Q: The target is the putative double-stranded DNA mimic protein HD_0986, from Gammaproteobacteria.

Target sequence: MHKLTPDEAIDIAYDIFLEMAGEHLEPADILLFNLQFEERGAVEMVETSDRWEEEIGTLIDPTAFAEVWVGLVNDKDEMDDVFARFLISHQAENREYHVIWKE

Starting antibody Fv, numbered sequentially along each chain: VH: QVQLQQSGADLVRPGASVKLSCTASGFSISVYFMHWVKQRPEQGLEWIGRIYSSNGAIKYAPKFQDKATLTADTSSNTAYLQLSSLTSEDTAVYYCGRLSRNASWGQGTTLTVSS VL: DIVMTQSQKLMSTSVGDRVSITCKASQIVGNLVAWYQQKPGQSPKPLIYLASTRHTGVPDRFTGSGSGTDFTLTINNVQSDDLADYFCLQQLGRPLTFGAGTKLELK

Modelled complex:
Amino acid sequence: MHKLTPDEAIDIAYDIFLEMAGEHLEPADILLFNLQFEERGAVEMVETSDRWEEEIGTLIDPTAFAEVWVGLVNDKDEMDDVFARFLISHQAENREYHVIWKE
Amino acid sequence: QVQLQQSGADLVRPGASVKLSCTASGFSISVYFMHWVKQRPEQGLEWIGRIYSSNGAIKYAPKFQDKATLTADTSSNTAYLQLSSLTSEDTAVYYCGRLSRNASWGQGTTLTVSS
Amino acid sequence: DIVMTQSQKLMSTSVGDRVSITCKASQIVGNLVAWYQQKPGQSPKPLIYLASTRHTGVPDRFTGSGSGTDFTLTINNVQSDDLADYFCLQQLGRPLTFGAGTKLELK
């Protein structure tokens, strides 16, 4: 099985984000000029697994997914205003994805 | 490497229906929203709609709601656009595409509706 | 529907010039705007997404700017290969909507 590269994971998340953003974001959230996409590492998935378990209703295998965040980057190039978090399955045949939107 | 190959040019009579195809290589159509776009010289580019074949979700532009039917066959990696009750207004070039970050468009299919 | 207006239908230029092509949305679309290049008989080629991010392989003389409702594609040091139609696409609202295009031609 070929694992998604960061670039591939971002592209898939971007495509889903474009389709759903208008239903999930306020105009003020999208007025900001600097929306960015970041692939997250395995350490980040451990911290967020409880949120994913709550959203999905089952345990996830963090090694089976790439995680992508969409948000604003501050002056220190740190993403601190996250609008969406995606899990994208590495399994291409049945490309499972999950998303948590900013409340 | 990512490619979208569309069916060849077609000449059809008013009132008929036509089904245009778009076959992907280098990616699975089930992973991305697949879009269809109509282009006429005087009216420019018009979005027809899109299909997400993984769950069958379809959205049409209101103008095309009663004209177009989008389908997909994941086993052949092919998306389809069916146009019904053809008139001269349907004469156009039709594109399929991924409109993601790594956007890719098919080569276009010229449809001519002529009596 | 969100209307994308490109007020300049035709722009004449010379090789080496800097040109700016504008696009205005009828309502706020954030930075969810893409720019495309199209040459006669060809399908559209992606240039810019997220208003200002260049697609892979696009020369850095192409720059996109703007957010909200006002967007600009700037071509620095115009080359003869840059002579084409250019159009914007907003990707926030549905239906997706395109600008009518701006044709760039050589003086």

A: All structures and binding effects described here are computed predictions, not laboratory measurements.

Q: Categorise heavy Asn102Arg + light Gly30Met: affinity-enhancing, affinity-reducing, or affinity-neutral.

A: Affinity-neutral in the prediction, so the parent stays. In CDR-H3, heavy Asn102 hydrogen-bonds through its backbone to target Asp11, whereas arginine forms salt bridges with both Asp7 and Asp11. In CDR-L1, methionine replaces a barely engaged glycine and packs against target Phe17, Ile30, Phe33 and Asn34. However, heavy Arg98 and Lys59 each lose a salt bridge, which may offset these gains.

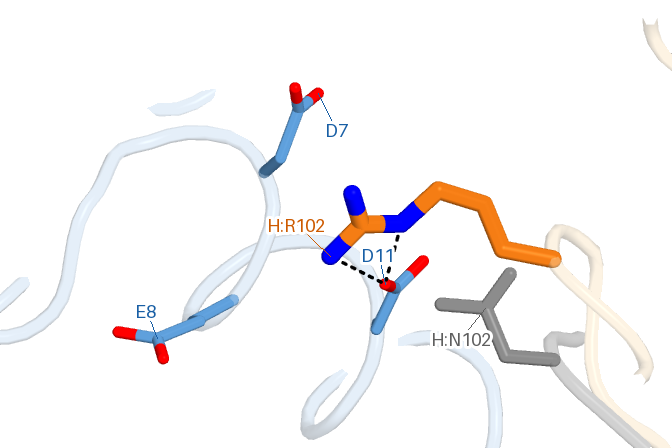
Heavy Asn102Arg near target Asp7, Glu8 and Asp11, with the old side chain gray, the new one orange and target residues blue. The close-ups each come from a single predicted structure, whose polar contacts are dashed; the discussion ignores those that don't recur across predictions.

Q: Should light Arg94Gln be avoided?

A: Not necessarily; it's predicted to be neutral, and the parent is unchanged. This CDR-L3 arginine forms a salt bridge with target Glu19 and a hydrogen bond to the backbone of Leu18. Glutamine makes just a hydrogen bond to Glu19, suggesting that an uncharged polar partner is enough here.

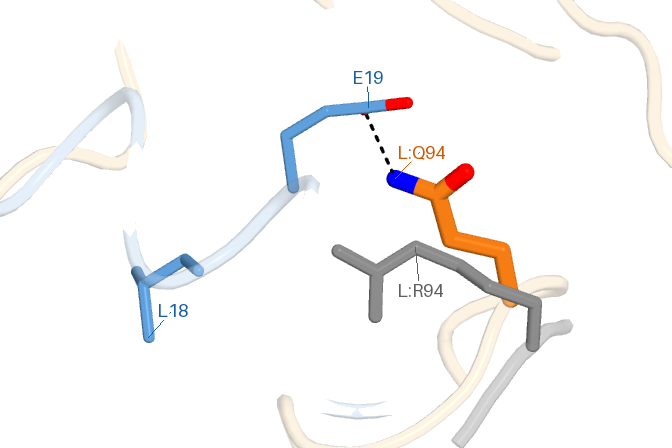
Light Arg94Gln with target Leu18 and Glu19.

Q: Determine whether binding rises after heavy Ser100Lys.

A: No, predicted binding falls sharply, and the swap is dropped. This CDR-H3 serine hydrogen-bonds to target Asp11 and sits against Asp15. Lysine might seem suited to those acids, but the mutant cannot be placed reliably on the target. The long side chain may simply not fit, though there are no dependable contacts to confirm that.

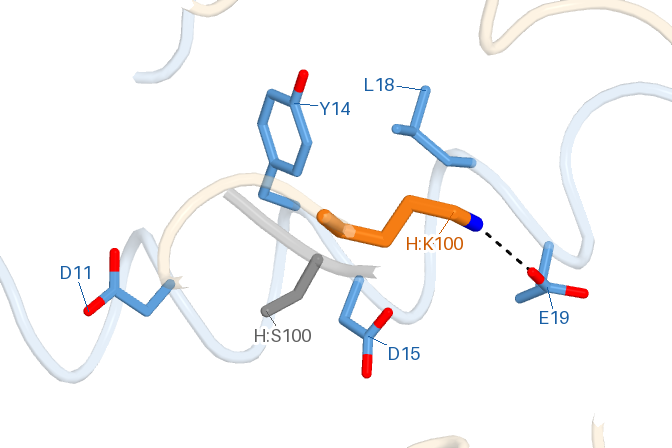
Heavy Ser100Lys with target Asp11, Tyr14, Asp15, Leu18 and Glu19.

Q: Categorise heavy Val31Ile + heavy Asn102Arg + light Leu92Tyr.

A: Affinity-enhancing, as modelled, and this mutant becomes the parent. In CDR-H1, heavy Ile31 keeps valine's contact with target Ile12 and trades Arg95 for Glu8. Heavy Arg102 lies against target Asp7 and pairs with Asp11. In CDR-L3, light Tyr92 still covers target Gly22 and Ile30 but leaves Ala21, while light Ile28 and Leu32 pick up target Pro27 and Ile30. Closer nonpolar packing may help, but no single swap can take the credit.

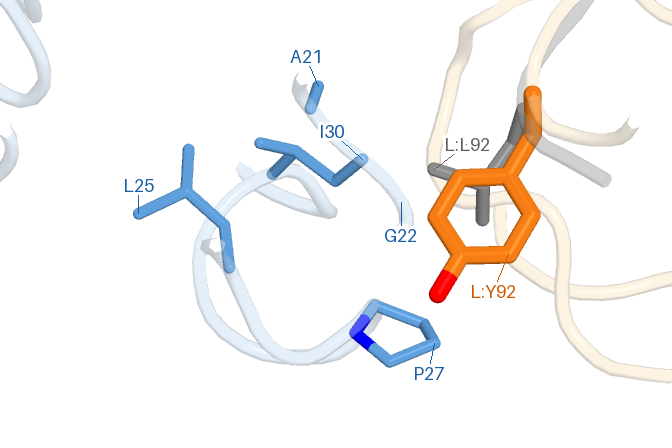
Light Leu92Tyr with target Ala21, Gly22, Leu25, Pro27 and Ile30.

Q: Should heavy Tyr32Arg be avoided?

A: Yes, predicted binding drops, so tyrosine stays. This CDR-H1 residue rests against target Asp11 and hydrogen-bonds to it. Arginine turns to Asp15 instead, and heavy Phe33 loses its backbone hydrogen bond to that same aspartate. The new salt bridge apparently cannot repay the bonds it displaces.

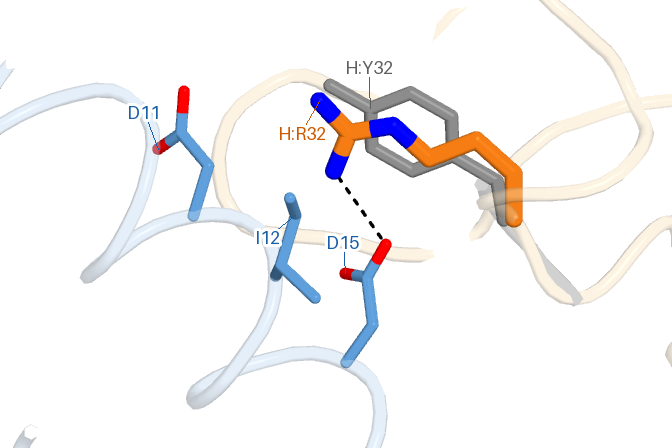
Heavy Tyr32Arg with target Asp11, Ile12 and Asp15, the old binder laid onto the new pose.

Q: Determine whether binding rises after heavy Phe33His + light Tyr92Thr.

A: No, it falls steeply in the prediction, and neither swap is kept. Heavy Phe33 spans target Asp15, Ile16 and Glu19; histidine adds a hydrogen bond to Asp15 but loses Ile16. Light Thr92 only grazes target Gly22 and no longer reaches Ile30. Both swaps give up packing against an isoleucine, a plausible cost, although their shares cannot be separated.

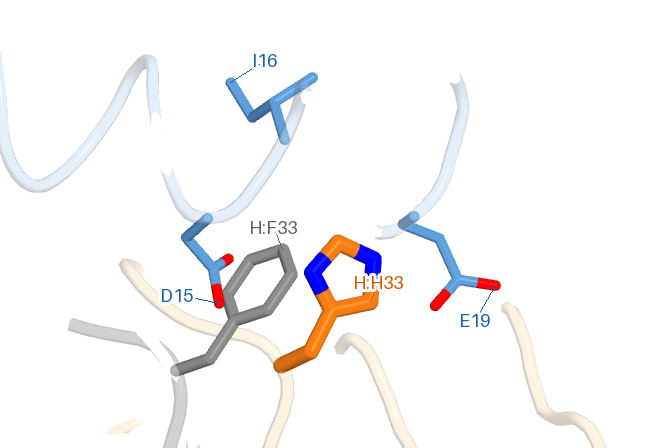
Heavy Phe33His with target Asp15, Ile16 and Glu19.

Q: Categorise light Gly30Val + light Tyr92Phe.

A: Affinity-reducing, by prediction, so the parent stands. Light Val30 reaches target Phe33 and Asn34, while light Phe92 keeps Gly22 but loses Ile30. Light Ile28 and Leu32 also let go of target Pro27 and Ile30. Either the branched valine or the missing hydroxyl could be shifting the light-chain loops.

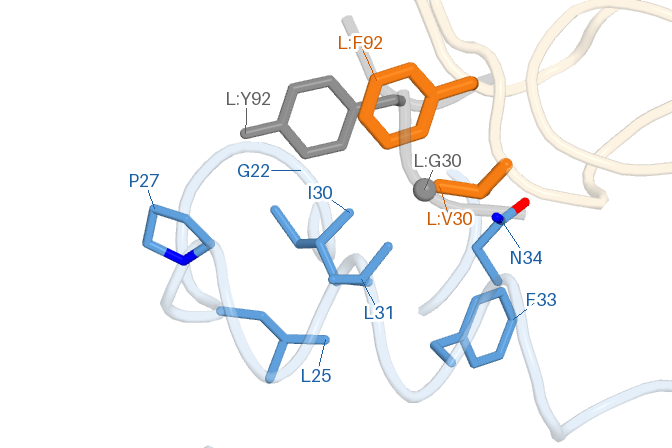
Light Gly30Val + Tyr92Phe with target Gly22, Pro27, Ile30, Phe33 and Asn34.

Q: Should heavy Arg101Tyr + light Gly30Ser + light Arg94His be avoided?

A: Yes, modelled binding drops a long way, and the mutant is discarded. In CDR-H3, heavy Arg101 forms salt bridges with target Asp7 and Asp11, bonds to the Asp7 backbone and lies against Ile10 and Tyr14. Tyrosine retains the packing but none of those polar bonds. Light Ser30 gains a hydrogen bond to the backbone of target Ile30, and light His94 bonds to Glu19 rather than the Leu18 backbone. The lost charge at heavy 101 is the likeliest cause, though it is not isolated.

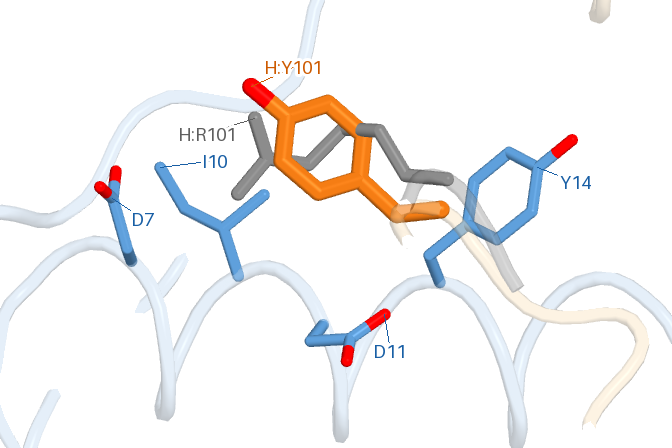
Heavy Arg101Tyr with target Asp7, Ile10, Asp11 and Tyr14.

Q: Determine whether binding rises after heavy Tyr32Phe.

A: No, it is predicted to fall, and tyrosine is retained. Phenylalanine touches target Asp11, Ile12 and Asp15 but lacks the hydroxyl to bond with Asp11. Heavy Ser54 also loses hydrogen bonds to the backbone of target Ala92 and Asn94. Both replacements for this tyrosine forfeit the Asp11 bond, which suggests that it matters more than extra packing.

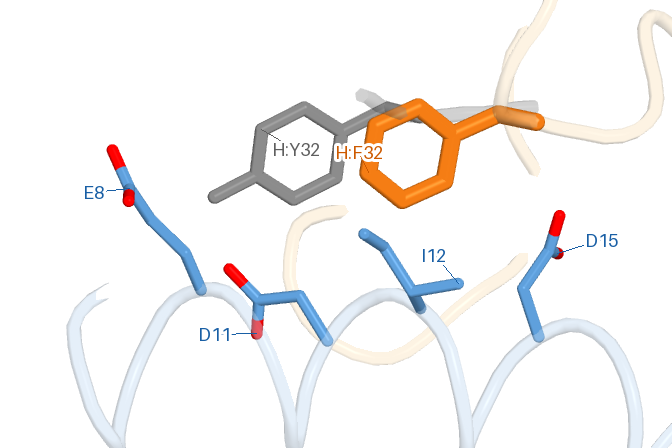
Heavy Tyr32Phe with target Glu8, Asp11, Ile12 and Asp15.

Q: Categorise light Asn31Ser.

A: Affinity-enhancing in the model, making this the new parent. The CDR-L1 asparagine has a backbone-to-backbone hydrogen bond with target Ile30. Serine keeps it and adds bonds to the backbone of Ile30 and Leu31, while light Ser67 in the framework comes against target Leu31. A short hydroxyl side chain seems well sized for this stretch of target loop.

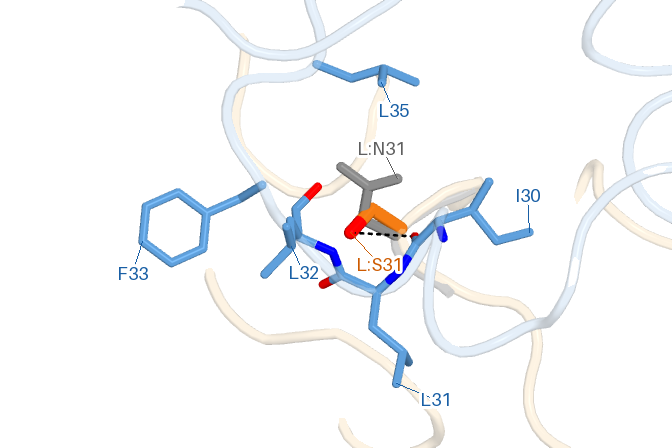
Light Asn31Ser with target Ile30, Leu31, Leu32, Phe33 and Leu35.

Q: Should heavy Asn55Asp be avoided?

A: Not necessarily; the prediction is neutral, and the swap is not carried forward. This CDR-H2 asparagine merely brushes target Asn94, and aspartate just brushes Tyr97. Heavy Tyr52 loses its hydrogen bond to target Arg95 at no evident cost. The position is probably too peripheral for its charge to matter.

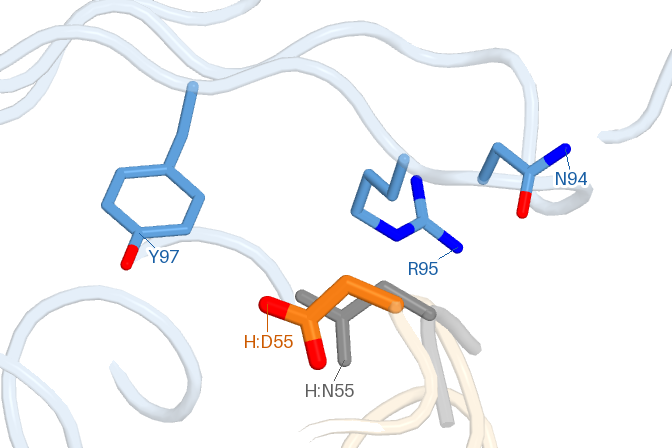
Heavy Asn55Asp with target Asn94, Arg95 and Tyr97.

Q: Determine whether binding rises after heavy Ser54Gly + heavy Arg101Gly.

A: No, predicted binding falls heavily, so the parent remains. In CDR-H2, heavy Ser54 hydrogen-bonds to the backbone of target Ala92, Asn94 and Arg95, and glycine loses all of these. Heavy Gly101 offers only a backbone bond to target Asp11, with no salt bridges and no packing on Ile10 or Tyr14. Both mutants lacking Arg101 do very poorly, which points to the arginine, although each carries other swaps.

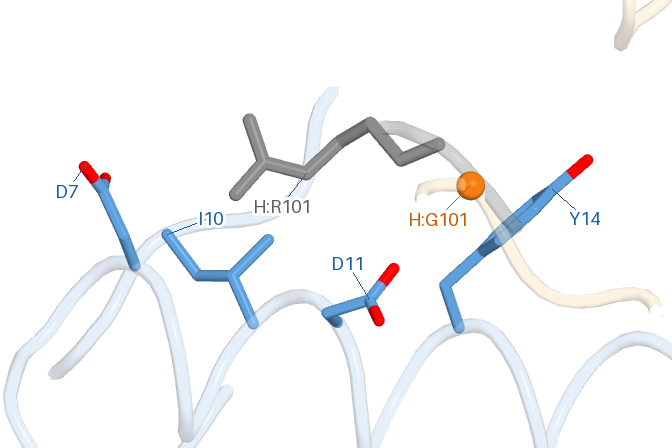
Heavy Arg101Gly with target Asp7, Ile10, Asp11 and Tyr14.

Q: Categorise heavy Tyr52Glu.

A: Affinity-neutral, as computed, and the parent is kept. This CDR-H2 tyrosine hydrogen-bonds to target Arg95. Glutamate forms no salt bridge with that arginine and only skims Tyr97, while heavy Ser54 loses its bonds to target Ala92 and Arg95. These contacts therefore seem to contribute little.

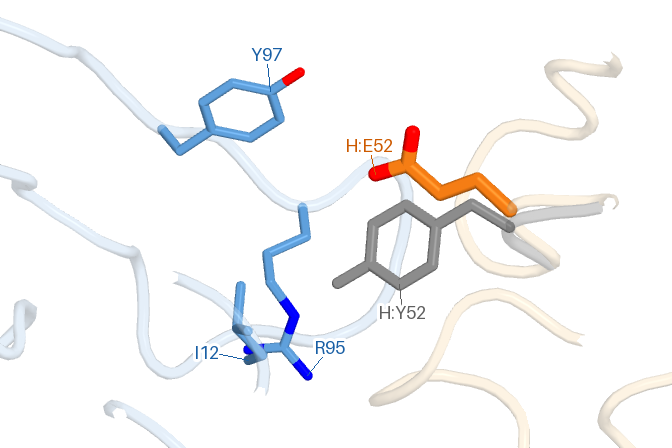
Heavy Tyr52Glu with target Ile12, Arg95 and Tyr97.

Q: Should light Gly30Met + light Leu32Phe be avoided?

A: No, the pair boosts predicted binding and gives the new parent. Where glycine hardly makes contact, light Met30 lies against target Leu25, Pro27 and Leu32. Light Phe32 keeps leucine's contact with target Leu18 and trades Ile30 for Phe17 and Ala21. Covering this hydrophobic patch appears to outweigh the loss of light Ser31's bonds to target Ile30. Methionine brings no net gain in its earlier pairing, so it may depend on these neighbours, or phenylalanine may do most of the work.

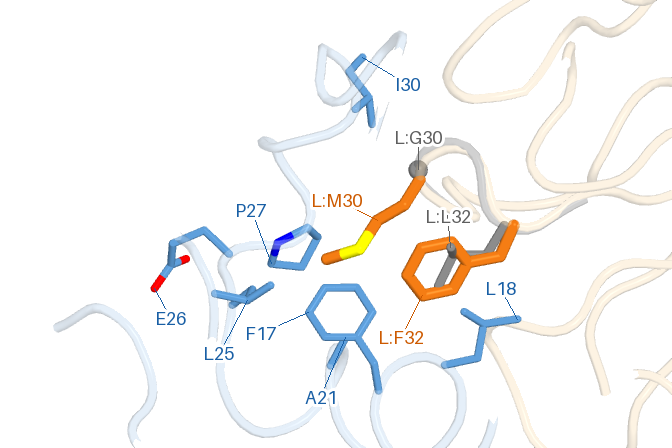
Light Gly30Met + Leu32Phe with target Phe17, Leu18, Ala21, Leu25 and Pro27.

Q: Determine whether binding rises after light Arg94His.

A: No, it stays flat in the prediction, and arginine remains. Histidine still rests against target Glu19, with a hydrogen bond replacing the salt bridge. As with glutamine, a polar partner seems sufficient. This also makes histidine a less likely cause of the large drop seen alongside heavy Arg101Tyr.

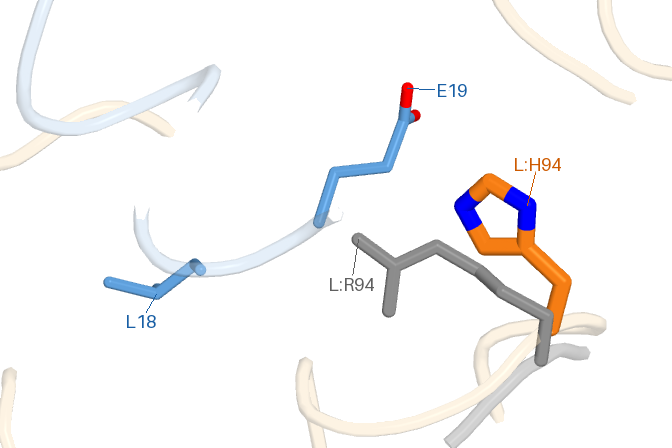
Light Arg94His with target Leu18 and Glu19.

Q: Categorise light Tyr49Met.

A: Affinity-neutral in the model, leaving the parent as it is. Both side chains at this framework position lean on target Tyr14, and no other contact changes. Nonpolar bulk appears to be enough, with or without a ring.

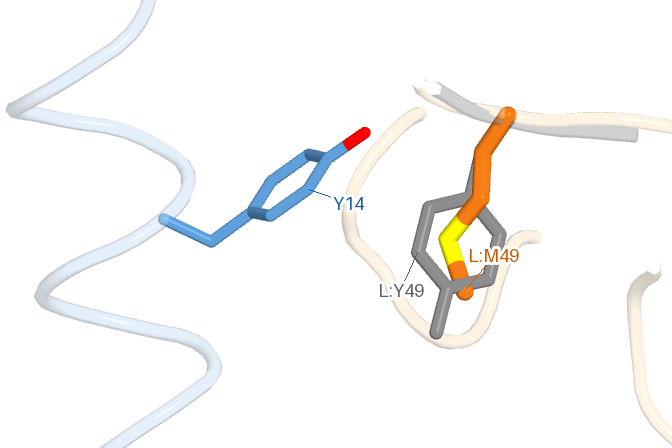
Light Tyr49Met with target Tyr14.

Q: Should heavy Tyr52Leu + light Ser31His + light Leu50Gln be avoided?

A: Yes, predicted binding drops, and none is kept. Heavy Tyr52 is already marginal in this parent, and leucine makes no lasting contact. Light His31 reaches target Phe33 and Asn34, where serine only brushes Leu32. In CDR-L2, light Gln50 keeps target Tyr14 but loses Leu35. Heavy Phe33 also loses target Ile16 and its backbone bond to Asp15. Since heavy 52 tolerates glutamate, the light-chain swaps are the stronger suspects, but neither is tested alone.

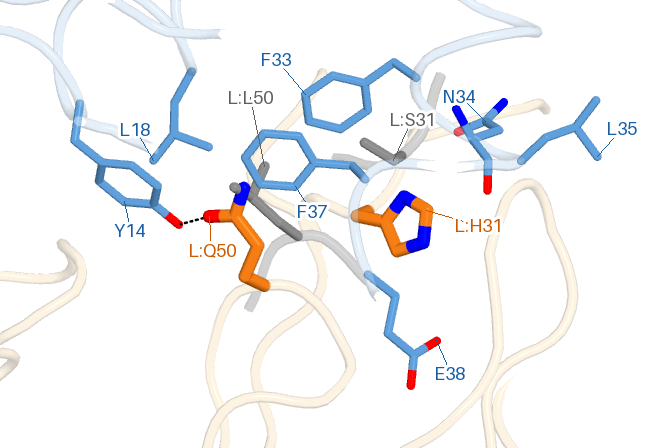
Light Ser31His + Leu50Gln with target Tyr14, Phe33, Asn34 and Leu35.

Q: Which design comes out best overall?

A: The one carrying heavy Val31Ile + Asn102Arg and light Gly30Met + Asn31Ser + Leu32Phe + Leu92Tyr. It is predicted to bind far better than the starting antibody, with a confidently modelled interface.

Its sequence: VH: QVQLQQSGADLVRPGASVKLSCTASGFSISIYFMHWVKQRPEQGLEWIGRIYSSNGAIKYAPKFQDKATLTADTSSNTAYLQLSSLTSEDTAVYYCGRLSRRASWGQGTTLTVSS VL: DIVMTQSQKLMSTSVGDRVSITCKASQIVMSFVAWYQQKPGQSPKPLIYLASTRHTGVPDRFTGSGSGTDFTLTINNVQSDDLADYFCLQQYGRPLTFGAGTKLELK

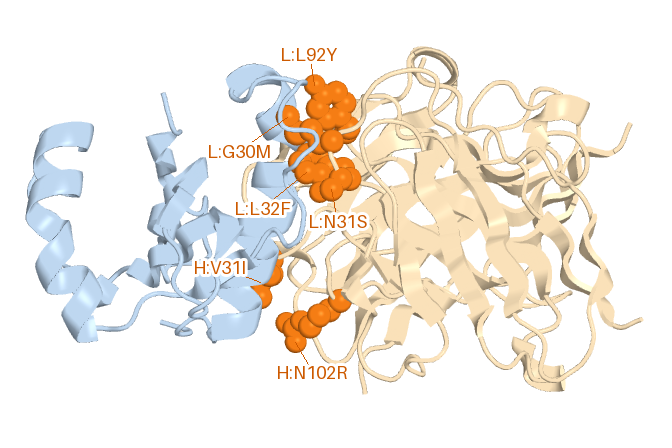
The whole final complex, with the target pale blue, the binder pale orange and side chains that differ from the start as orange spheres.

Q: What does this target want from a binder?

A: The predictions favor well-placed polar partners along its acidic helix. Target Asp7 and Asp11 are met by arginines at heavy 101 and 102, with the stronger case for 101, and Asp11 also takes a hydrogen bond from heavy Tyr32. Heavy Phe33 bonds to target Asp15 through its backbone and covers Ile16, and heavy Ile31 covers Ile12. Target Glu19 pairs with heavy Arg50, heavy Lys59 and light Arg94, though glutamine or histidine can replace the last.

On the hydrophobic patch around target Phe17, Leu18, Ala21 and Pro27, they favor large nonpolar side chains, with light Met30 and Phe32 together and light Tyr92 nearby. A small serine suits light 31, and nonpolar residues at light 49 and 50 suit target Tyr14. Heavy 52 and 55 look more forgiving.

The predictions argue against lysine at heavy 100, losing the hydroxyl at heavy 32 and, with less certainty, replacing heavy Arg101 or putting polar residues in place of heavy Phe33, light Leu50 or light Tyr92. Even on this acidic surface, added positive charge is not favored where it displaces an existing hydrogen bond that holds the loop in place.